A binder for this site on the OsmC-like protein from Streptomyces faces a mixed chemical problem. The edge of a β-strand presents backbone groups that need hydrogen-bonding partners, while the neighbouring helices intersperse nonpolar side chains with acidic and basic ones. The series below compares variants of an 88-residue minibinder against this surface. All structures and effects on binding are computed, and none has been measured.

Target sequence: MGATSRSDVTNVNGMSEHSERSVVVERTSSGQFVATNASGASIRFGTSPDGEQDAGFTPVELFLAAIGGCSAVDVDIATGRHAQPTRFSVTVTGDKVSDDLGNRMTNLEVAFTVAFPDDEGAERARAILPRAVKASHDRLCTVSRTVEIGTPVSTTVTDA

Starting binder, the initial running best: MIERDENGKIIYESYEEGNFSVVGRKEGSEWVLNVRIRLEKYTEEDYLDEDDYEFLEELLEDAKEEGDEDDELSIKFLALLERYRRRR

The two are predicted to dock like this:
Amino acid sequence: MGATSRSDVTNVNGMSEHSERSVVVERTSSGQFVATNASGASIRFGTSPDGEQDAGFTPVELFLAAIGGCSAVDVDIATGRHAQPTRFSVTVTGDKVSDDLGNRMTNLEVAFTVAFPDDEGAERARAILPRAVKASHDRLCTVSRTVEIGTPVSTTVTDA
Amino acid sequence: MIERDENGKIIYESYEEGNFSVVGRKEGSEWVLNVRIRLEKYTEEDYLDEDDYEFLEELLEDAKEEGDEDDELSIKFLALLERYRRRR
Repeated sequence: MGATSRSDVTNVNGMSEHSERSVVVERTSSGQFVATNASGASIRFGTSPDGEQDAGFTPVELFLAAIGGCSAVDVDIATGRHAQPTRFSVTVTGDKVSDDLGNRMTNLEVAFTVAFPDDEGAERARAILPRAVKASHDRLCTVSRTVEIGTPVSTTVTDA
Repeated sequence: MIERDENGKIIYESYEEGNFSVVGRKEGSEWVLNVRIRLEKYTEEDYLDEDDYEFLEELLEDAKEEGDEDDELSIKFLALLERYRRRR
């Protein structure tokens, strides 16, 4: 069984790299969906209209989780080189606004809460943490940067 | 802002810069950091200052000493630093 090779970017000049990311969202029942990625991993989510049982995560909550998770990995690696945290959590909050312009999220905020032992062994990790958060957010986090840039989303309806 | 206990040891410190804030607080045998950042409309200005880039250089040197310079994060930081160095 041989390894599969992967071809990247068709531009022979090598000016920029593009690689596709995709998920498929399928309806499993009213208000219930499964998202499946290219490797076959999946998550369930949905909505609970009219008093039905809670469907777990909603699409807005998945959006918030993506924002928090995107930078959490970078920060965990950066600080973990120097010390292991005793607590590490990321809280993402925002306000839902509904008006004549439609539904949207505003006031999005990412908050890290990270604890280290109060000793010399953890001094470097404590010093690194705020800068790692800043650097990840400002330049490296694909999700937050896409939100802040305001990348348009196209919608297509395909005929059967 | 800094707060100290009766022996002069720091037990709380905080600072803010634009959409970014840090609070550090001693809680028993732990030091707890709360770092917040609010998402803002993107501009093309580079919000990392010279001190931020100095820390990125230090992080890369640490990764080299640990043999980790090929991980995803180190590659990202190196690319960012090389761009910054060309502009200086």

## Design 1: K26Q+Y47S+E58R

In the starting binder, K26 and E58 form salt bridges with target D118 and R124, respectively, while Y47 grazes target K134, D138 and R139. With K26Q+Y47S+E58R in place, the target is predicted to be engaged about as well as by the running best, which is retained. Binder Q26 and S47 hydrogen-bond to target D118 and D138, and R58 puts a positive charge beside target R124. A new salt bridge from binder K9 to target D118 may help offset the lost pairs.

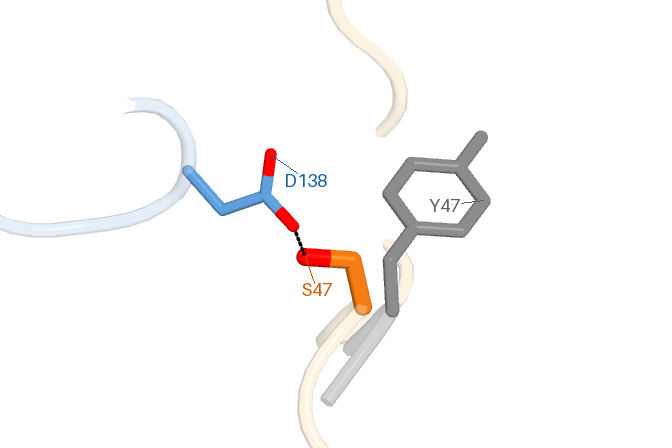
Y47S beside target D138, with the old side chain gray, the new one orange and target residues blue, as in all close-ups. Each close-up shows one of several predicted models, with close polar atoms joined by dashes; the description keeps to bonds found in a majority of the models.

## Design 2: K41I+E45K

Binder K41, in a loop, and E45, in helix 1, make only marginal contact with target E148 and R139, respectively. Predicted affinity after K41I+E45K stands below that of the running best, and the pair is dropped. Binder I41 remains peripheral and K45 has no lasting partner. The cost may be indirect, since binder E17 and D52 lose salt bridges to target K134 and R131.

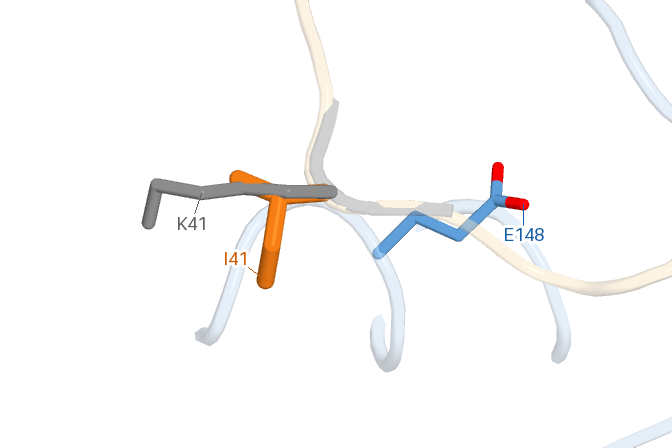
K41I near target E148.

## Design 3: V22I+D62A+K76A

On binder strand 3, V22 rests against target P130. In the binder's helices, D62 hydrogen-bonds to target H82 and pairs with R124, while K76 pairs with target D74 and touches L140. The computed result for V22I+D62A+K76A is that binding deteriorates, so the starting design stays. Binder I22 and A76 preserve the nonpolar contacts, but the alanines cannot supply the hydrogen bond or either salt bridge. These losses plausibly explain the decline, although no mutation is isolated.

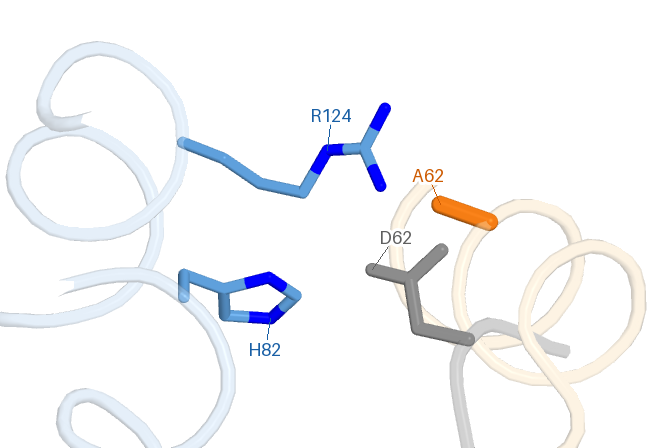
D62A with target H82 and R124.

## Design 4: D49G+F55E

Binder loop residue D49 skims target R131, against which binder F55 lies from helix 2. With D49G+F55E in place, modelled engagement is about as good as in the running best, and neither mutation is kept. Binder G49 has no persistent contact, whereas E55 adds a salt bridge to target R131. Binder E58 also gains that partner as D52 loses it, suggesting that charge pairs are redistributed with little net benefit.

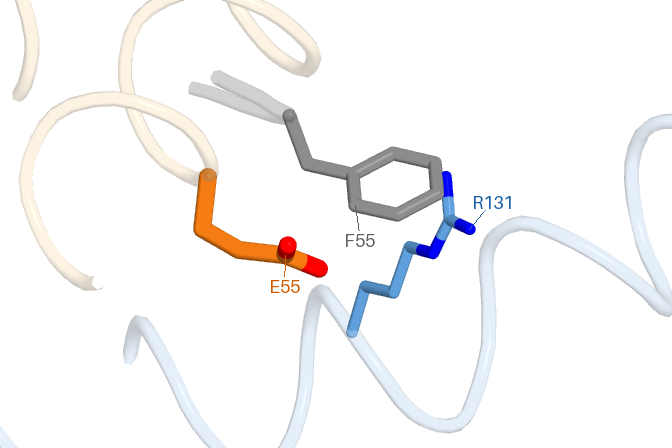
F55E beside target R131, with the old binder superposed on the new pose.

## Design 5: F20H+D46K

Binder F20, on strand 3, covers target P130 and K134, and binder D46, in helix 1, pairs with target R139. Computed affinity after F20H+D46K stands roughly level with that of the running best, which is unchanged. Binder H20 keeps only the contact with target K134, and binder K46 forfeits the salt bridge. That bridge appears dispensable here, while binder L33 may compensate for the smaller ring by reaching target P130.

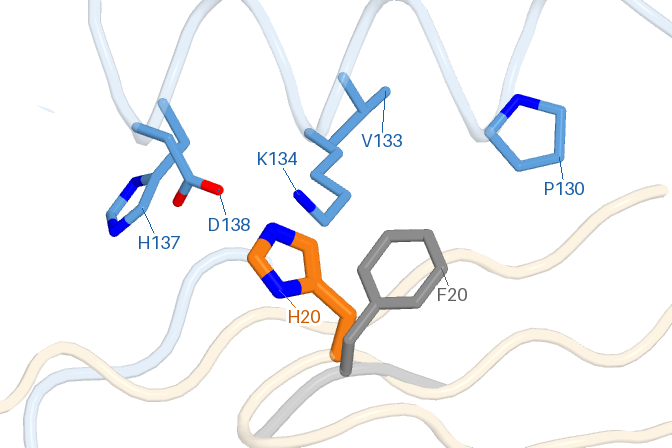
F20H among target P130, V133, K134, H137 and D138.

## Design 6: W31Y

Binder W31 belongs to strand 4, which runs along the target's strand edge. Its backbone hydrogen-bonds to target F116 and its ring lies against target R126. For W31Y, the prediction is that binding improves, making this the running best. Tyrosine preserves both interactions, and binder K9 gains a salt bridge and a hydrogen bond to target D118, though it also approaches the like-charged R126. The smaller ring may let this end of the interface settle more favourably.

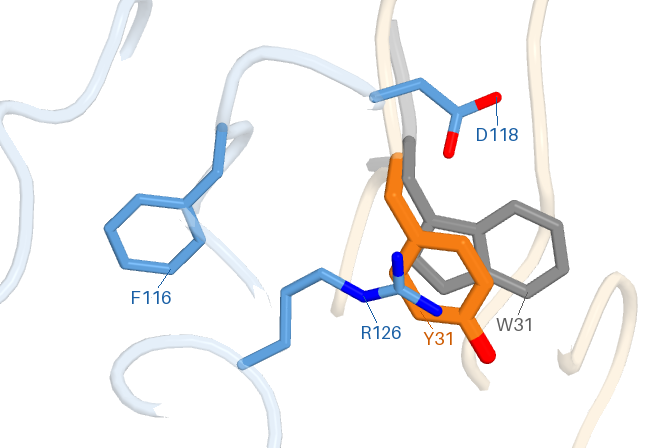
W31Y with target F116, D118 and R126.

## Design 7: K9R+L39F

Binder K9 now holds target D118. Just beyond strand 4, binder L39 bonds to the backbone of target L108 and sits among L108, H137, S144, V147 and E148. With K9R+L39F in place, the target is expected to be engaged about as well as by the running best, so the pair is set aside. Binder R9 additionally reaches target D119 and E123, and F39 extends to target I67. Loss of the backbone hydrogen bond between binder Y42 and target E148 may cancel these gains.

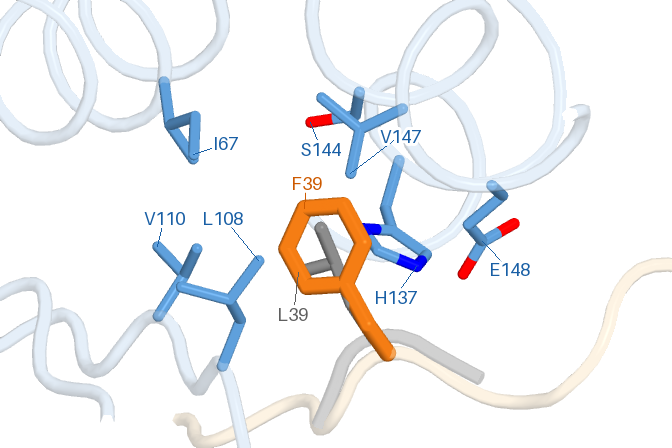
L39F among target I67, L108, V110, H137, S144, V147 and E148.

## Design 8: Y47E+L48Y+F77A

In binder helix 1, Y47 brushes target R139 and L48 rests on it, while F77 of helix 3 contacts target L140. Predicted affinity after Y47E+L48Y+F77A stands above that of the running best, and all three mutations are carried forward. Binder E47 forms a salt bridge with target R145, whereas Y48 and A77 scarcely reach the former partners. The new charge pair is a plausible contributor, but its effect cannot be separated from repacking around the other positions.

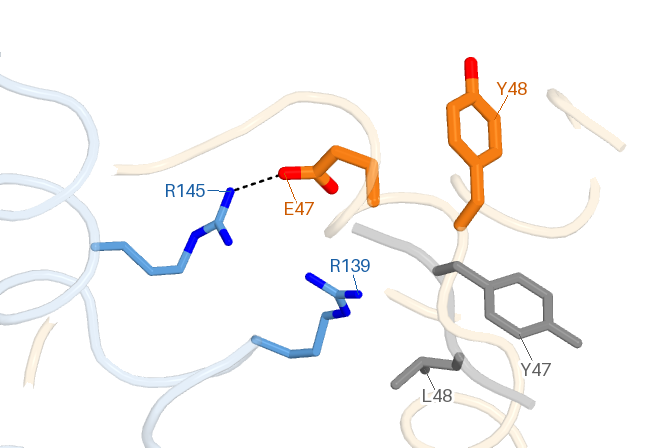
Y47E+L48Y with target R139 and R145, the old binder superposed on the new pose.

## Design 9: V32W+I37H+K76I

On binder strand 4, V32 lightly touches target R87 and T113 to A115, and I37 bonds to the backbone of target V110 while leaning on H137. Binder K76 pairs with target D74. The computed result for V32W+I37H+K76I is that binding deteriorates sharply, and the set is discarded. Binder H37 retains its contacts, but places a polar ring where an aliphatic group sat. Binder W32 spreads over target R87, T113 and A115, perhaps displacing binder E27 and E30, which lose their salt bridges to that arginine. Binder I76 trades its charge pair for contact with target L140. Any of these changes could contribute.

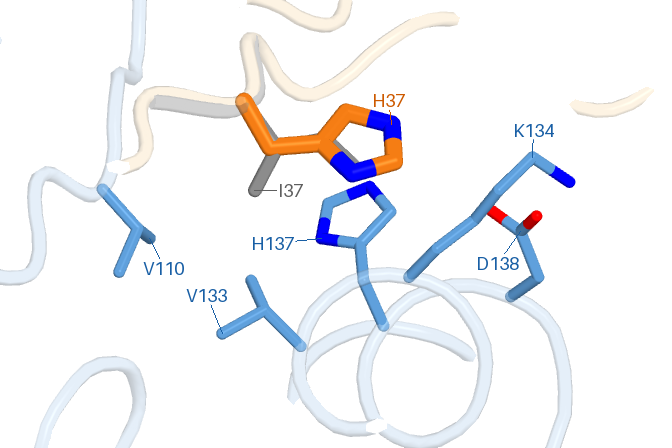
I37H among target V110, V133, K134, H137 and D138.

## Design 10: F20M+L80V

Binder F20 lies over target P130 and K134, and L80, in binder helix 3, meets target R139 and L140. With F20M+L80V in place, the target is predicted to be engaged better than by the running best, which this design replaces. Binder M20 keeps both partners, while V80 keeps only target R139. Binder E17 and L56 also settle against target K134 and R139, respectively. A flexible methionine and a shorter valine may ease the fit, though the contacts offer no clear explanation.

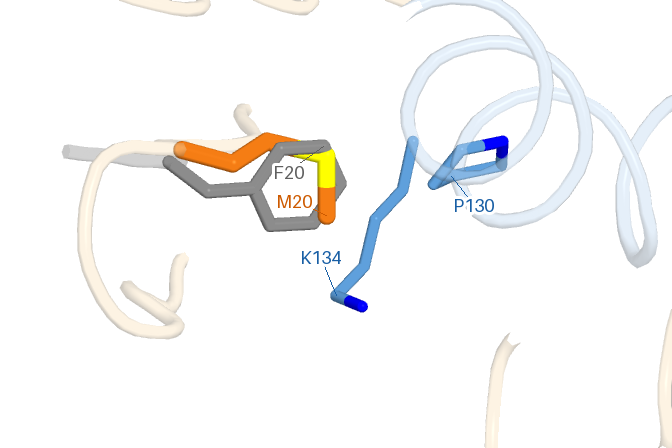
F20M against target P130 and K134.

## Design 11: N34Y

Midway along strand 4, binder N34 hydrogen-bonds to target T113. Modelled affinity after N34Y stands about level with that of the running best, so asparagine stays. The tyrosine lies against the same threonine, apparently exchanging a polar interaction for packing of similar value.

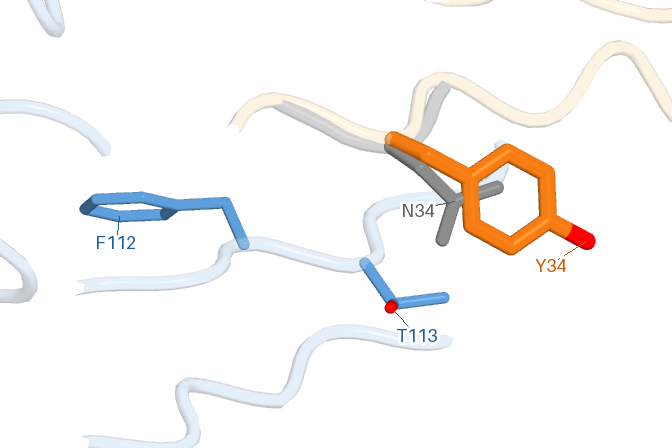
N34Y with target F112 and T113.

## Design 12: Y31W+N34I+L39P

The ring of binder Y31 touches target D118 and R126, binder N34 bonds to target T113, and binder L39 occupies the pocket beside target L108. For Y31W+N34I+L39P, the prediction is that binding deteriorates greatly, and the running best stands. Proline lacks an amide hydrogen, and binder P39 loses the backbone bond to target L108 along with contacts to H137, V147 and E148. This is probably a major cost, but binder I34 also gives up a hydrogen bond, and Y31W reverses a favourable mutation.

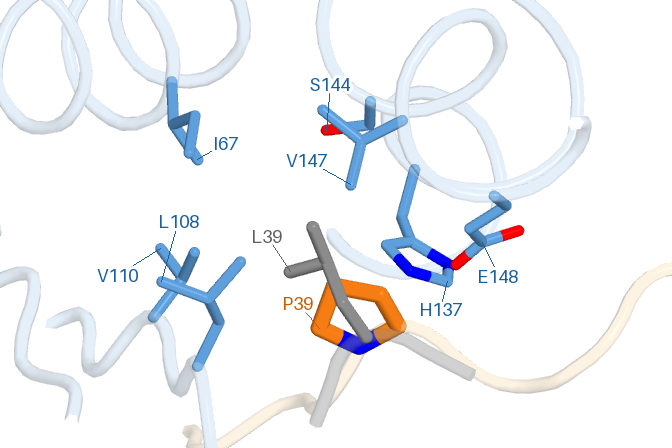
L39P among target I67, L108, V110, H137, S144, V147 and E148.

## Design 13: R36D+I37S+L39Q

Binder R36 pairs with target E109, while binder I37 and L39 lay nonpolar side chains against target H137 and its surroundings. With R36D+I37S+L39Q in place, computed engagement is far worse than in the running best, and none is retained. Binder D36 loses the salt bridge, and S37 and Q39 both leave target H137, although the glutamine hydrogen-bonds to target E148. Both backbone bonds survive, which suggests that strand pairing cannot make up for lost hydrophobic packing and charge complementarity.

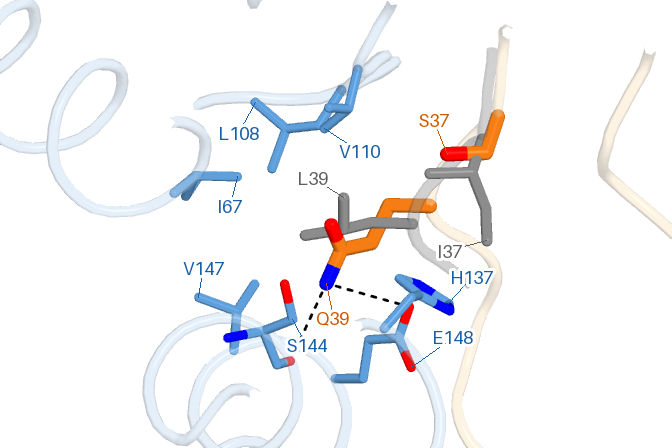
I37S+L39Q among target I67, L108, V110, H137, S144, V147 and E148.

## Design 14: K9R+L39F

This pair recurs in the updated running best, where binder K9 still holds target D118 and binder L39 still adjoins target L108. Predicted affinity after K9R+L39F stands approximately level with that of the running best, and the pair is not adopted. Binder R9 again reaches target E123 and F39 reaches target I67, while binder Y42 again loses its backbone bond to target E148. The repetition suggests that the larger ring fits at some expense to the adjoining loop.

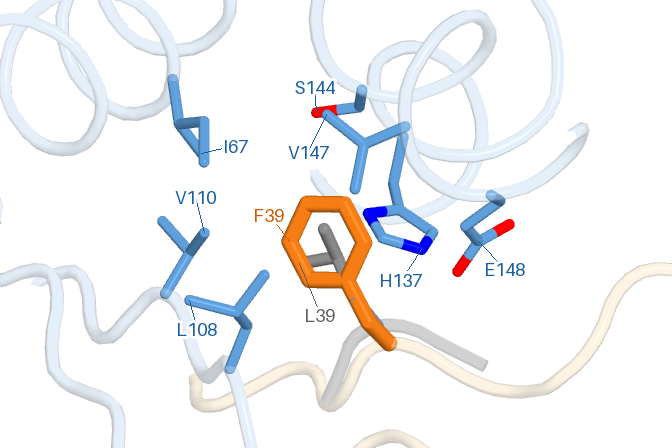
L39F with target I67, L108, V110, H137, S144, V147 and E148.

## Design 15: D62E

In helix 2, binder D62 touches and hydrogen-bonds to target H82 and forms a salt bridge with target R124. The computed result for D62E is that binding holds essentially steady, so aspartate remains. Glutamate preserves both polar interactions, implying that the site accepts a carboxylate at either length.

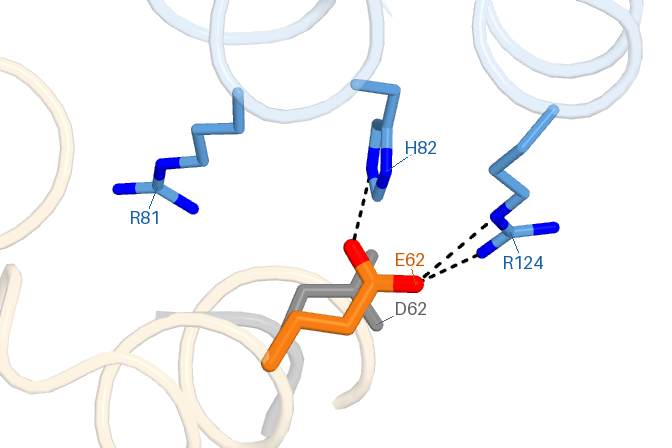
D62E with target R81, H82 and R124.

## The resulting interface

The best design overall is design 10, which carries F20M+W31Y+Y47E+L48Y+F77A+L80V. It is predicted to bind far better than the starting design, and its interface is modelled with confidence.

Final sequence: MIERDENGKIIYESYEEGNMSVVGRKEGSEYVLNVRIRLEKYTEEDEYDEDDYEFLEELLEDAKEEGDEDDELSIKALAVLERYRRRR

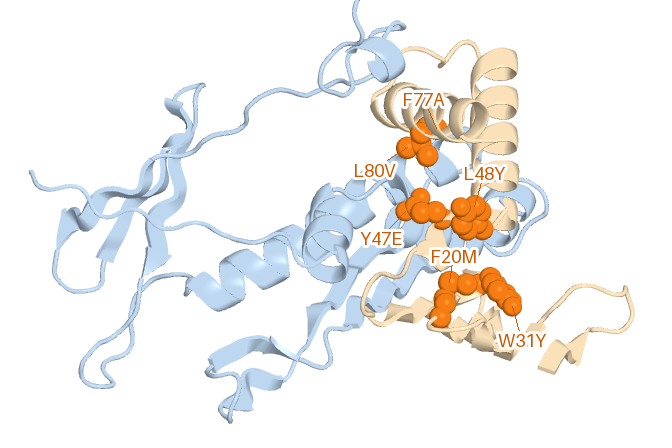
The whole final complex, with the target pale blue, the binder pale orange and side chains that differ from the start as orange spheres.

The predictions favour a binder whose residues 31, 33, 35, 37 and 39 pair through their backbones with target F116, V114, F112, V110 and L108. Their side chains should be largely nonpolar: tyrosine in preference to tryptophan at 31, aliphatic groups at 33, 35 and 37, and leucine or phenylalanine at 39. Binder position 34 accepts asparagine or tyrosine.

Around this strand, the favoured designs match the target's charges, with binder K9 facing target D118, E27 and E30 facing target R87, R36 facing target E109, E47 facing target R145, either acid at 62 facing target H82 and R124, and K76 facing target D74. Binder M20, E47, Y48, A77 and V80 are supported only as parts of combinations, and added bulk or extra contacts do not reliably raise predicted affinity. With the same caution about grouped mutations, the predictions argue against stripping the charges from binder positions 62 and 76, crowding position 32 or reversing the charge at 36, and especially against polar residues at 37 and proline or glutamine at 39.